A nanobody against a PadR-type transcription regulator

The surface covered by this nanobody was a patch of helices and neighbouring strands, rich in aromatic rings and bordered by charged side chains. It belongs to a bacterial protein containing the N-terminal domain of the PadR transcription regulators.

Target sequence: MRIESDLMRGAGPTAVLKLLDHRHMYGYELVDALAARTDGVLAMGQSTLYPLLYNLEAKGFIEGAWEKAESGRERKYYRLTATGRKRLADETAQWQRLAGAMKEIGVLPLLAGVMA

Starting nanobody: QVQLQESGGGLVQPGGSLRLSCAASGDISSFGMVGWYRQAPGHQRELVAVKFKDEGTIYTESVKGRFTISRDNARKMVYLQMNSLKPEDTAVYYCNAMKADRSDDDDDADFYWGQGTQVTVSS

Co-folded model of the target and the binder:
């Protein structure tokens, strides 16, 4: 199940910041986690994910470090910065506020799966 | 395998300009990303600029408005025009390119690096 690109542009960065909140990951791990953790709703391929990651890095919300994998190939691992943790907190509050508003209007159910 | 070789580094005074060139040994037109990183002594490599094949261009904040990345696929070249140079721009600059890995055995994109070119900004 795929969501529209406008919604992905809003949700994708927040989801990536949240995944990195607990540990560093490289690009493939993020691709896999986005697909697995959201039943494919926020899945994105490398061609979509890397521009998103580089934009977050350029804004100072995440930082990359180059490490050699066991195969000898270099991997770019990402982790949140202090600024990124603050941004994630702000975005979390915004998503909670938006979700509350959508519940009030009836787009989202007030109780999960019980709205009739 | 694509090999990348940088040139155009050197010593320049603050406020000066340099143009870095990166020659690729093979076709880079299908690569999803080309870019420049830099590394000052005692620091990790940091992103300077990237240009995506089908997306826009991203610059780190400290260089926005001063640096311009470009690519010439026909000549197999990547460039970094650096204007209004500052002492904090002093670093080894590395050309970089990314090819997405589609192998079932691999778990990330292939990244290609040049050997680096020194840029020194001092009076």
């Amino acid at each position: 199940m795929r969501i529209e690109s406008d919604l992905m542009r809003g949700a994708g960065p927040t989801a990536v910041l949240k995944l990195l909140d607990h540990r560093h990951m490289y690009g493939y791990e993020l691709v896999d986690a986005l697909a697995a953790r959201t039943d494919g709703v926020l899945a994105m391929g490398q061609s979509t994910l890397y521009p998103l990651l580089y934009n977050l890095e350029a804004k100072g919300f995440i930082e990359g470090a180059w490490e050699k994998a066991e195969s000898g190939r270099e991997r770019k691992y990402y982790r949140l910065t202090a600024t990124g943790r603050k941004r994630l907190a702000d975005e979390t509050a915004q998503w909670q506020r938006l979700a509350g508003a959508m519940k009030e209007i009836g787009v989202l159910p007030l109780l999960a799966g019980v709205m009739a | 395998q694509v090999q990348l070789q940088e040139s155009g580094g050197g010593l320049v005074q603050p406020g000066g300009s340099l143009r870095l060139s990166c020659a690729a040994s093979g076709d880079i037109s299908s690569f999803g990303m080309v870019g420049w990183y830099r590394q000052a002594p005692g620091h990790q490599r940091e992103l300077v600029a990237v240009k995506f094949k089908d997306e826009g261009t991203i610059y780190t904040e400290s260089v926005k408005g001063r640096f311009t990345i470009s690519r010439d696929n026909a000549r197999k070249m990547v460039y970094l025009q650096m204007n209004s140079l500052k002492p904090e721009d002093t670093a080894v600059y590395y050309c970089n390119a990314m090819k997405a890995d589609r192998s079932d055995d691999d778990d990330d994109a292939d990244f290609y690096w040049g050997q680096g070119t020194q840029v020194t900004v001092s009076s």

Residues are numbered sequentially along each chain, not by an antibody scheme. All structures and outcomes here were computed, and none was measured at the bench.

In the starting model, the target's helical Tyr50, Pro51 and Tyr54 formed a ridge. The binder surrounded Tyr54 with Met33 from CDR1, Tyr37 and Leu47 from the framework, and Val50, Phe52 and Ile58 from CDR2. On the strands, target Trp66 met binder Tyr37, Phe111 and Trp113, while target Arg73 and Arg75 paired with aspartates of CDR3. Each step was built on, and compared with, the best design up to that point, called the parent.

The first step, Val50→Ile in CDR2, was predicted to be harmful. Both side chains lay against target Tyr54, so the extra carbon found no new partner, and elsewhere binder Asp110 lost its salt bridge to target Arg73. Space beside Tyr54 may be tight enough for a larger residue to nudge the binder, though the contacts did not establish that.

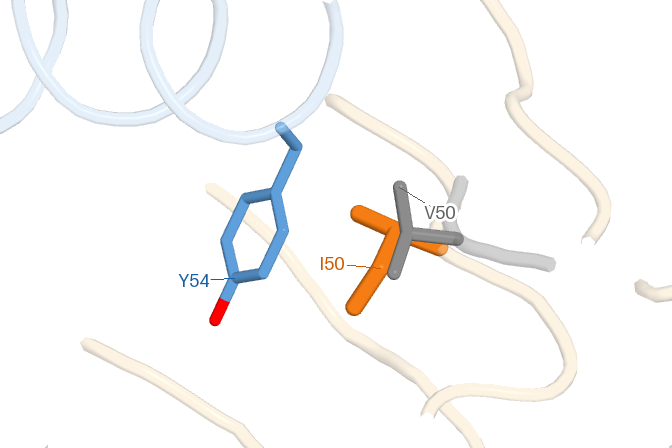
Val50→Ile beside target Tyr54, with the old side chain in gray, the new one in orange and the target's residues in blue. In every panel, a dashed line is a polar contact in that particular model; the text counts only contacts that most of the models share.

Next came Asp101→Leu/Asp108→Trp/Phe111→Glu in CDR3, and the predicted effect was negative. Leu101 reached target Tyr50, and Trp108 lay against Arg73 and Arg75, but the contact of Asp108 with Tyr26 and its hydrogen bonds to Tyr50 and Arg73 were gone. Glu111 only grazed Trp66, where the phenylalanine had engaged both Trp66 and Tyr50. Binder Leu47 picked up target Ala58, while binder Met98 left Tyr50 and Tyr37 lost its hydrogen bond to Tyr54. A carboxylate among aromatic rings is a plausible culprit, although the three mutations could not be separated.

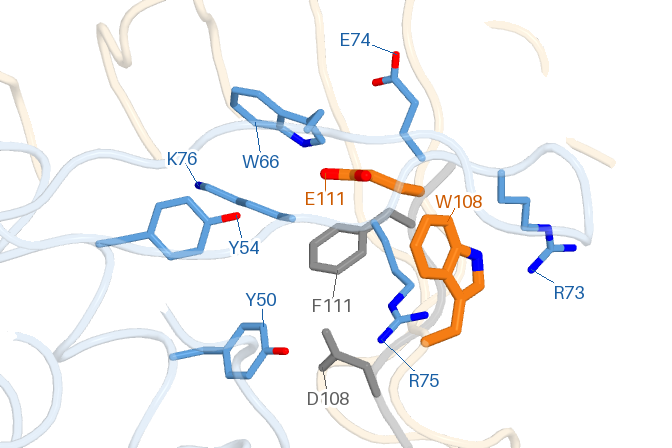
Asp108→Trp and Phe111→Glu, with target Tyr50, Tyr54, Trp66, Arg73 and Arg75.

Asp101→Ala by itself was predicted to be harmless. Aspartate and alanine alike merely brushed target Gln46, so the carboxylate apparently contributed little. Binder Ile58 gained a contact with target Pro51, but with no overall benefit the starting design remained the parent.

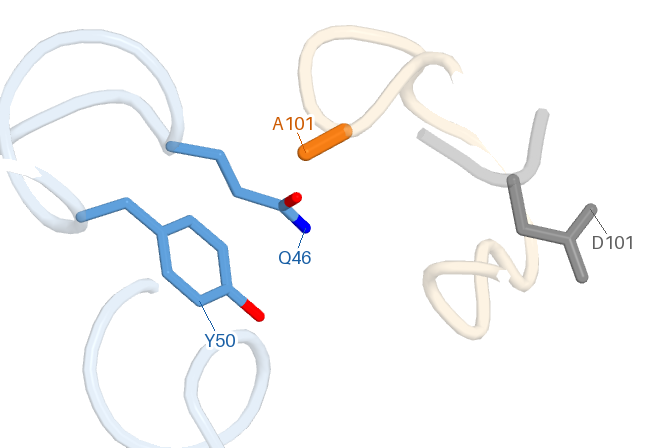
Asp101→Ala near target Gln46 and Tyr50, with the old binder laid onto the new pose.

Phe111→Tyr, near the end of CDR3, was predicted to be helpful. The ring kept its contact with target Trp66 and exchanged Tyr50 for Lys76. Tyrosine preserves the flat aromatic face while adding a polar tip, which may suit a site shared by a tryptophan and a lysine, although no new hydrogen bond was evident. This variant became the parent.

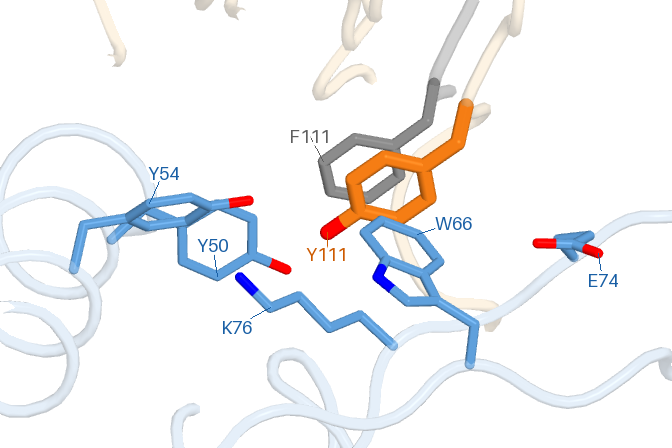
Phe111→Tyr among target Tyr50, Trp66 and Lys76.

For Ala109→Leu/Asp110→Leu/Tyr111→Phe, the predicted effect was negative. Leu109 settled against target Arg73, which the alanine had hardly reached, but Leu110 gave up the salt bridge to that arginine and found no stable partner. Phe111 kept the same neighbours as the tyrosine, Trp66 and Lys76, and binder Asp108 lost its hydrogen bond to target Tyr50. Trading polar interactions for hydrophobic contact may have been costly, but this step also undid the previous gain, so the leucines could not be blamed outright.

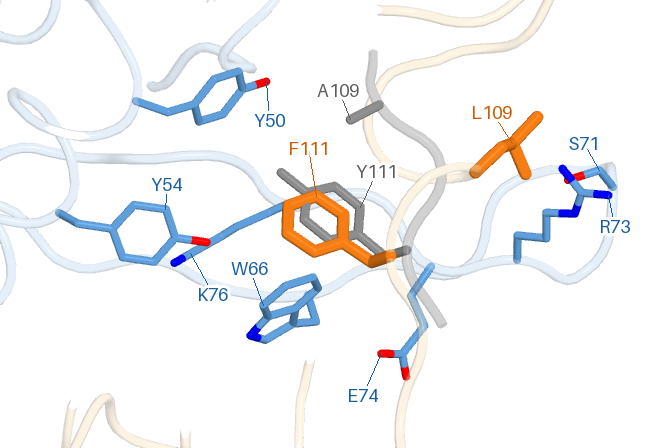
Ala109→Leu and Tyr111→Phe, with target Tyr50, Trp66, Arg73 and Lys76.

In CDR2, Val50→Tyr/Ile58→Met was predicted to be severely harmful. In the parent, both positions had rested against target Tyr54, with Ile58 also reaching Asn55. The variant could not be placed reliably on the target, so its contacts were unknown. Given the result with isoleucine at position 50, crowding by the much larger tyrosine is a reasonable guess, with the methionine a possible contributor.

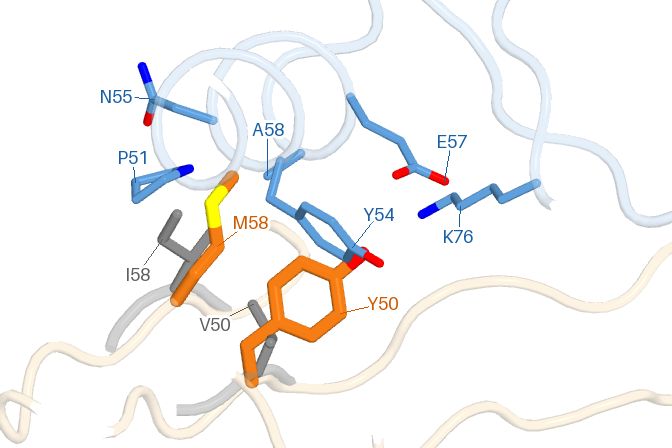
Val50→Tyr and Ile58→Met near target Tyr54 and Asn55, with the variant laid onto the earlier design's pose.

Tyr59→Ile/Asp107→Asn/Tyr111→Asn had a strongly negative predicted effect, again leaving no trustworthy model of the complex. Binder Tyr59 had only skimmed target Ala58, but Asp107 had formed a salt bridge with Arg75, and Tyr111 had lain against Trp66 and Lys76. Asparagine offers neither a charge nor an aromatic face, so the binder probably lost two holds on the strands at once.

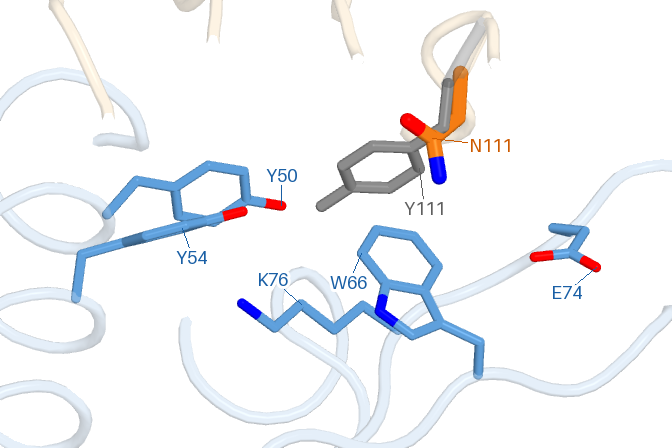
Tyr111→Asn near target Trp66 and Lys76, with the variant laid onto the earlier design's pose.

The pair Val50→Asp/Tyr111→Trp was also predicted to be very harmful, and the binder's position became uncertain. Aspartate would put a charge where valine had covered target Tyr54, and burying a carboxylate without a partner is usually expensive. Tryptophan would demand more room beside Trp66 and Lys76. Either could have been responsible.

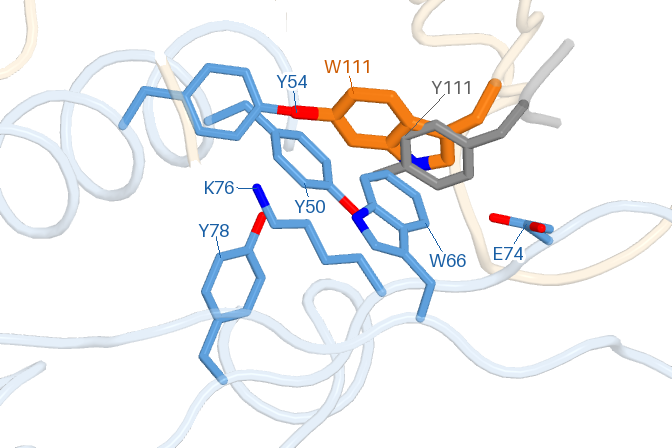
Tyr111→Trp with target Trp66, Lys76 and their neighbours.

Ile28→Leu in CDR1 was predicted to be harmless. Neither residue made lasting contact with the target, and a conservative swap away from the interface had little to alter. The parent still differed from the start only by Tyr111.

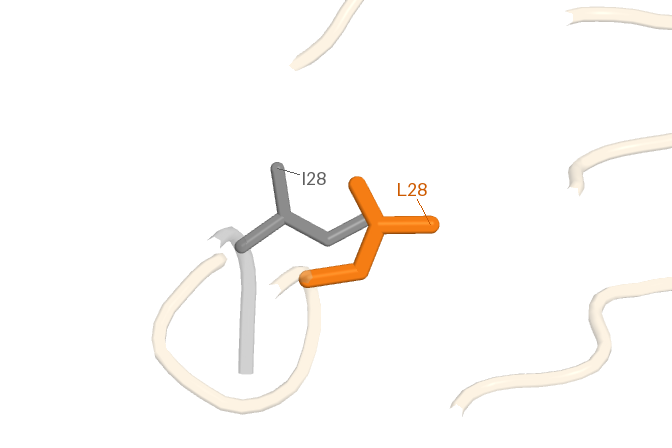
Ile28→Leu, with no target residue close enough to be drawn.

The predicted effect of Glu55→Val/Asp110→Ser was neutral. In CDR2, Val55 sat against target Pro51, which the glutamate had only grazed in this parent. In CDR3, Ser110 replaced the salt bridge to target Arg73 with a hydrogen bond. Either both changes mattered little, or a gain at the proline offset a weaker interaction at the arginine. Neither was kept.

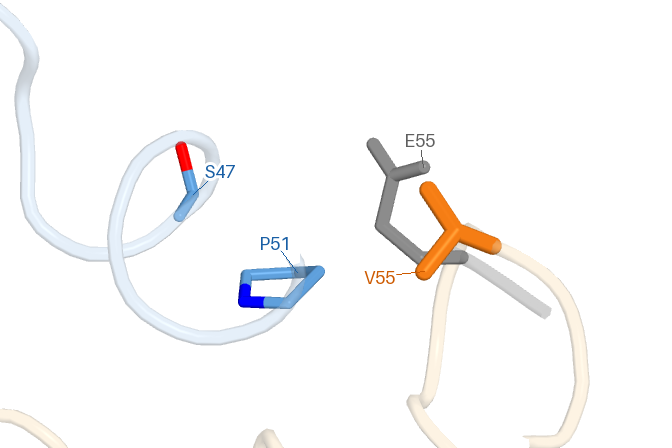
Glu55→Val beside target Ser47 and Pro51.

Ala100→Phe/Asp101→Ala in CDR3 was predicted to be helpful. Both original residues had scarcely reached target Gln46. Now Phe100 spread across Gln46, Ser47 and Tyr50, while Ala101 met Tyr28 and made a backbone hydrogen bond to Gln46. Binder Asp108 also gained close contact and a salt bridge with target Arg75. Since Asp101→Ala alone had been neutral in an earlier parent, the ring probably mattered, perhaps by seating the loop so that the alanine could contribute too. Both mutations were carried forward.

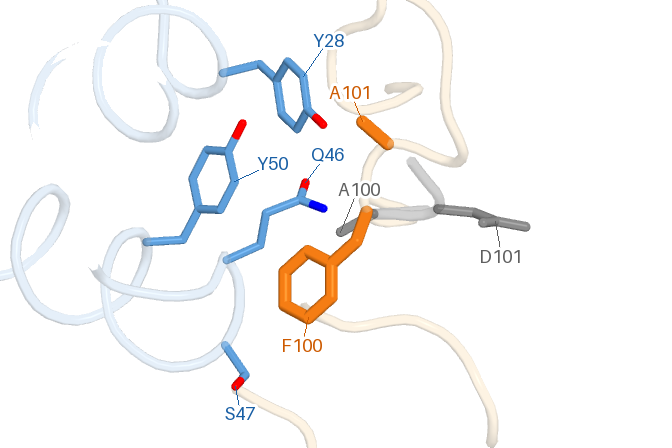
Ala100→Phe and Asp101→Ala with target Tyr28, Gln46, Ser47 and Tyr50.

Against this new parent, Tyr59→Glu/Phe100→Met/Asp108→Tyr had a negative predicted effect. Position 59 stayed at the margin of target Ala58, which binder Thr60 now contacted. Met100 retained Gln46 and Tyr50 but missed Ser47, and Tyr108 made no persistent contact, whereas the aspartate had engaged Tyr26 and Arg75. Binder Ala101 lost its hold on Tyr28 and Gln46, and Ile58 left Pro51. The pattern suggested a less well seated CDR3, without singling out one mutation.

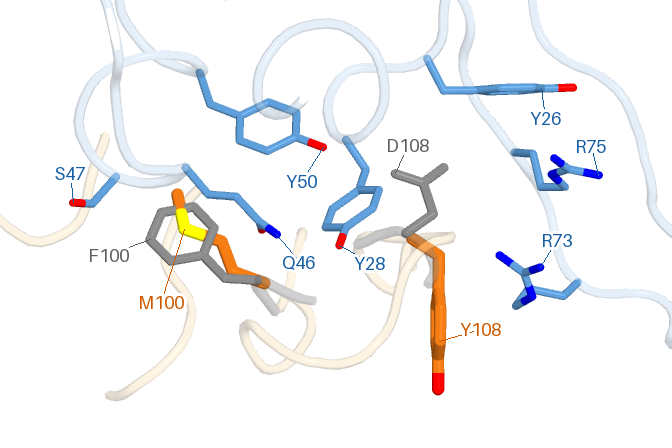
Phe100→Met and Asp108→Tyr, with target Tyr26, Tyr28, Gln46, Ser47, Tyr50 and Arg75.

Phe100→Leu/Asp104→Asn was likewise predicted to be harmful. Like methionine, leucine reached target Gln46 and Tyr50 but not Ser47. Asn104 made a backbone hydrogen bond to Tyr28, where the aspartate had been free of the target, and binder Trp113 gained a hydrogen bond to Glu74. However, Ala101 slipped off Tyr28 and Asp108 let go of Arg75. An aliphatic side chain at position 100 may support the loop less well than a flat ring, though neither replacement was tested alone.

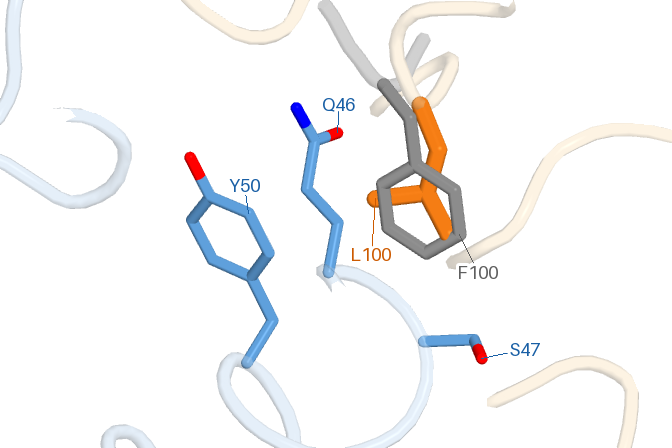
Phe100→Leu beside target Gln46, Ser47 and Tyr50.

With Gly32→Asp/Gly56→Ile/Arg102→Ser, spread over all three CDRs, the predicted effect was positive. Positions 32 and 102 had no sustained contact with the target before or after. Ile56 came to rest on target Pro51, which the glycine had not engaged, while binder Glu55 moved off it. A hydrophobic side chain suits the proline's nonpolar ring and is the most visible explanation, but the other two mutations could have acted through loop shape or charge. All three passed into the parent.

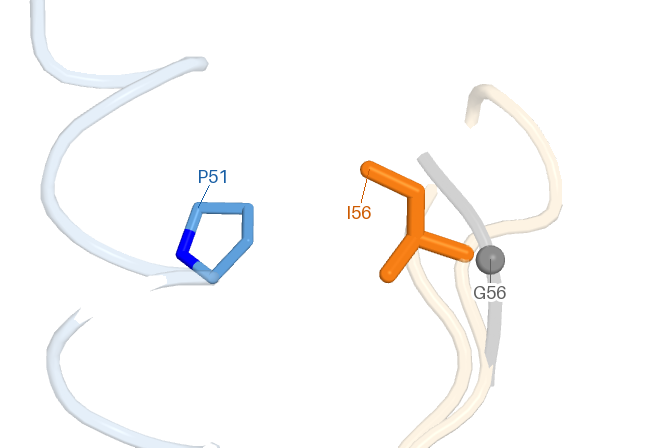
Gly56→Ile beside target Pro51.

Phe100→Gly/Asp107→Lys/Tyr111→Trp was predicted to be strongly harmful. Gly100 kept only a glancing contact with target Gln46 and none with Ser47 or Tyr50. Lys107 lay against Tyr28, abandoning the aspartate's backbone hydrogen bond to Tyr26 and salt bridge to Arg75. Trp111 touched both Trp66 and Lys76, whereas the tyrosine in this parent engaged only Trp66, but framework Arg45 lost its salt bridge to target Glu74. Removing the ring at 100 and reversing a charge near an arginine were both plausible causes, and the tryptophan could not be cleared.

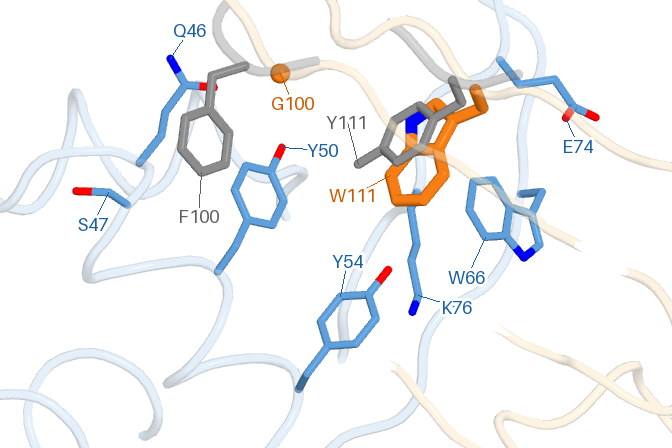
Phe100→Gly and Tyr111→Trp, with target Gln46, Ser47, Tyr50, Trp66 and Lys76.

Ile28→Leu/Met33→Ala/Asp107→Glu was predicted to be harmless. Position 28 again stayed clear of the target, and Ala33 gave up the methionine's contact with Tyr54. Glu107 lost the bonds to Tyr26 and Arg75 and only brushed Tyr28. Binder Asp108 also left Arg75, and Ala101 left Tyr28, but Asp106 and Asp108 moved against Tyr28, and Asp108 formed a hydrogen bond to Tyr50. The acidic loop seemed able to compensate by rearranging. The parent was retained.

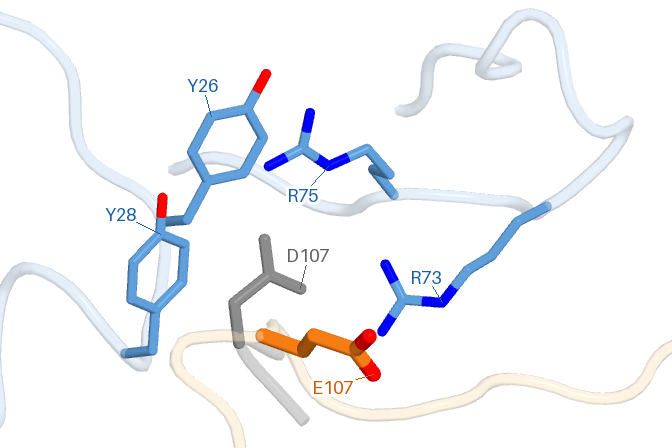
Asp107→Glu with target Tyr26, Tyr28, Arg73 and Arg75.

The best design overall therefore carried Gly32→Asp/Gly56→Ile/Ala100→Phe/Asp101→Ala/Arg102→Ser/Phe111→Tyr. Its predicted interface was confident and far better than that of the starting design.

Final nanobody: QVQLQESGGGLVQPGGSLRLSCAASGDISSFDMVGWYRQAPGHQRELVAVKFKDEITIYTESVKGRFTISRDNARKMVYLQMNSLKPEDTAVYYCNAMKFASSDDDDDADYYWGQGTQVTVSS

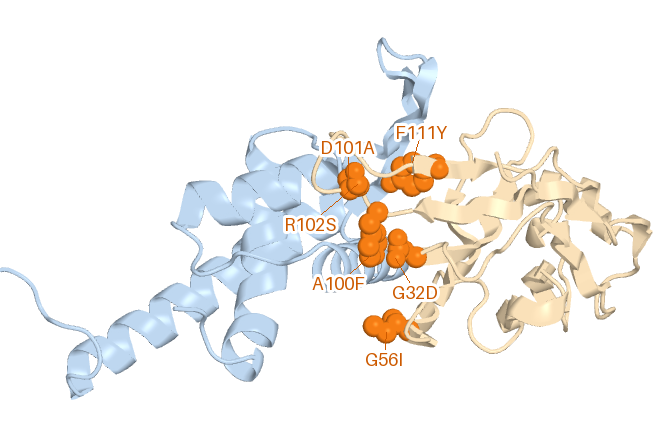
The final complex, with the target in pale blue, the binder in pale orange and the side chains that differ from the start as orange spheres.

Taken together, the predictions favored close hydrophobic and aromatic cover of the target's Tyr50, Pro51, Tyr54 and Trp66. Around Tyr54 they favored a compact valine at binder position 50, alongside Tyr37, Leu47, Phe52 and Ile58, while Met33 appeared dispensable in the one combination tested. The best design placed an isoleucine at 56 against Pro51, and a phenylalanine at 100 across Gln46, Ser47 and Tyr50, followed by a small alanine at 101. Beside Trp66, tyrosine at 111 was preferred to phenylalanine, the clearest gain from a single mutation.

Near target Arg73 and Arg75, the predictions favored an acidic or polar CDR3 at positions 107, 108 and 110, although individual salt bridges could be traded for other contacts. They argued against larger or charged residues at 50, loss of the ring at 100 or 111, tryptophan at 111, lysine at 107 and bulky aromatics at 108. Most of these warnings came from combined mutations, so they are less certain than the preferences for Val50 and Tyr111.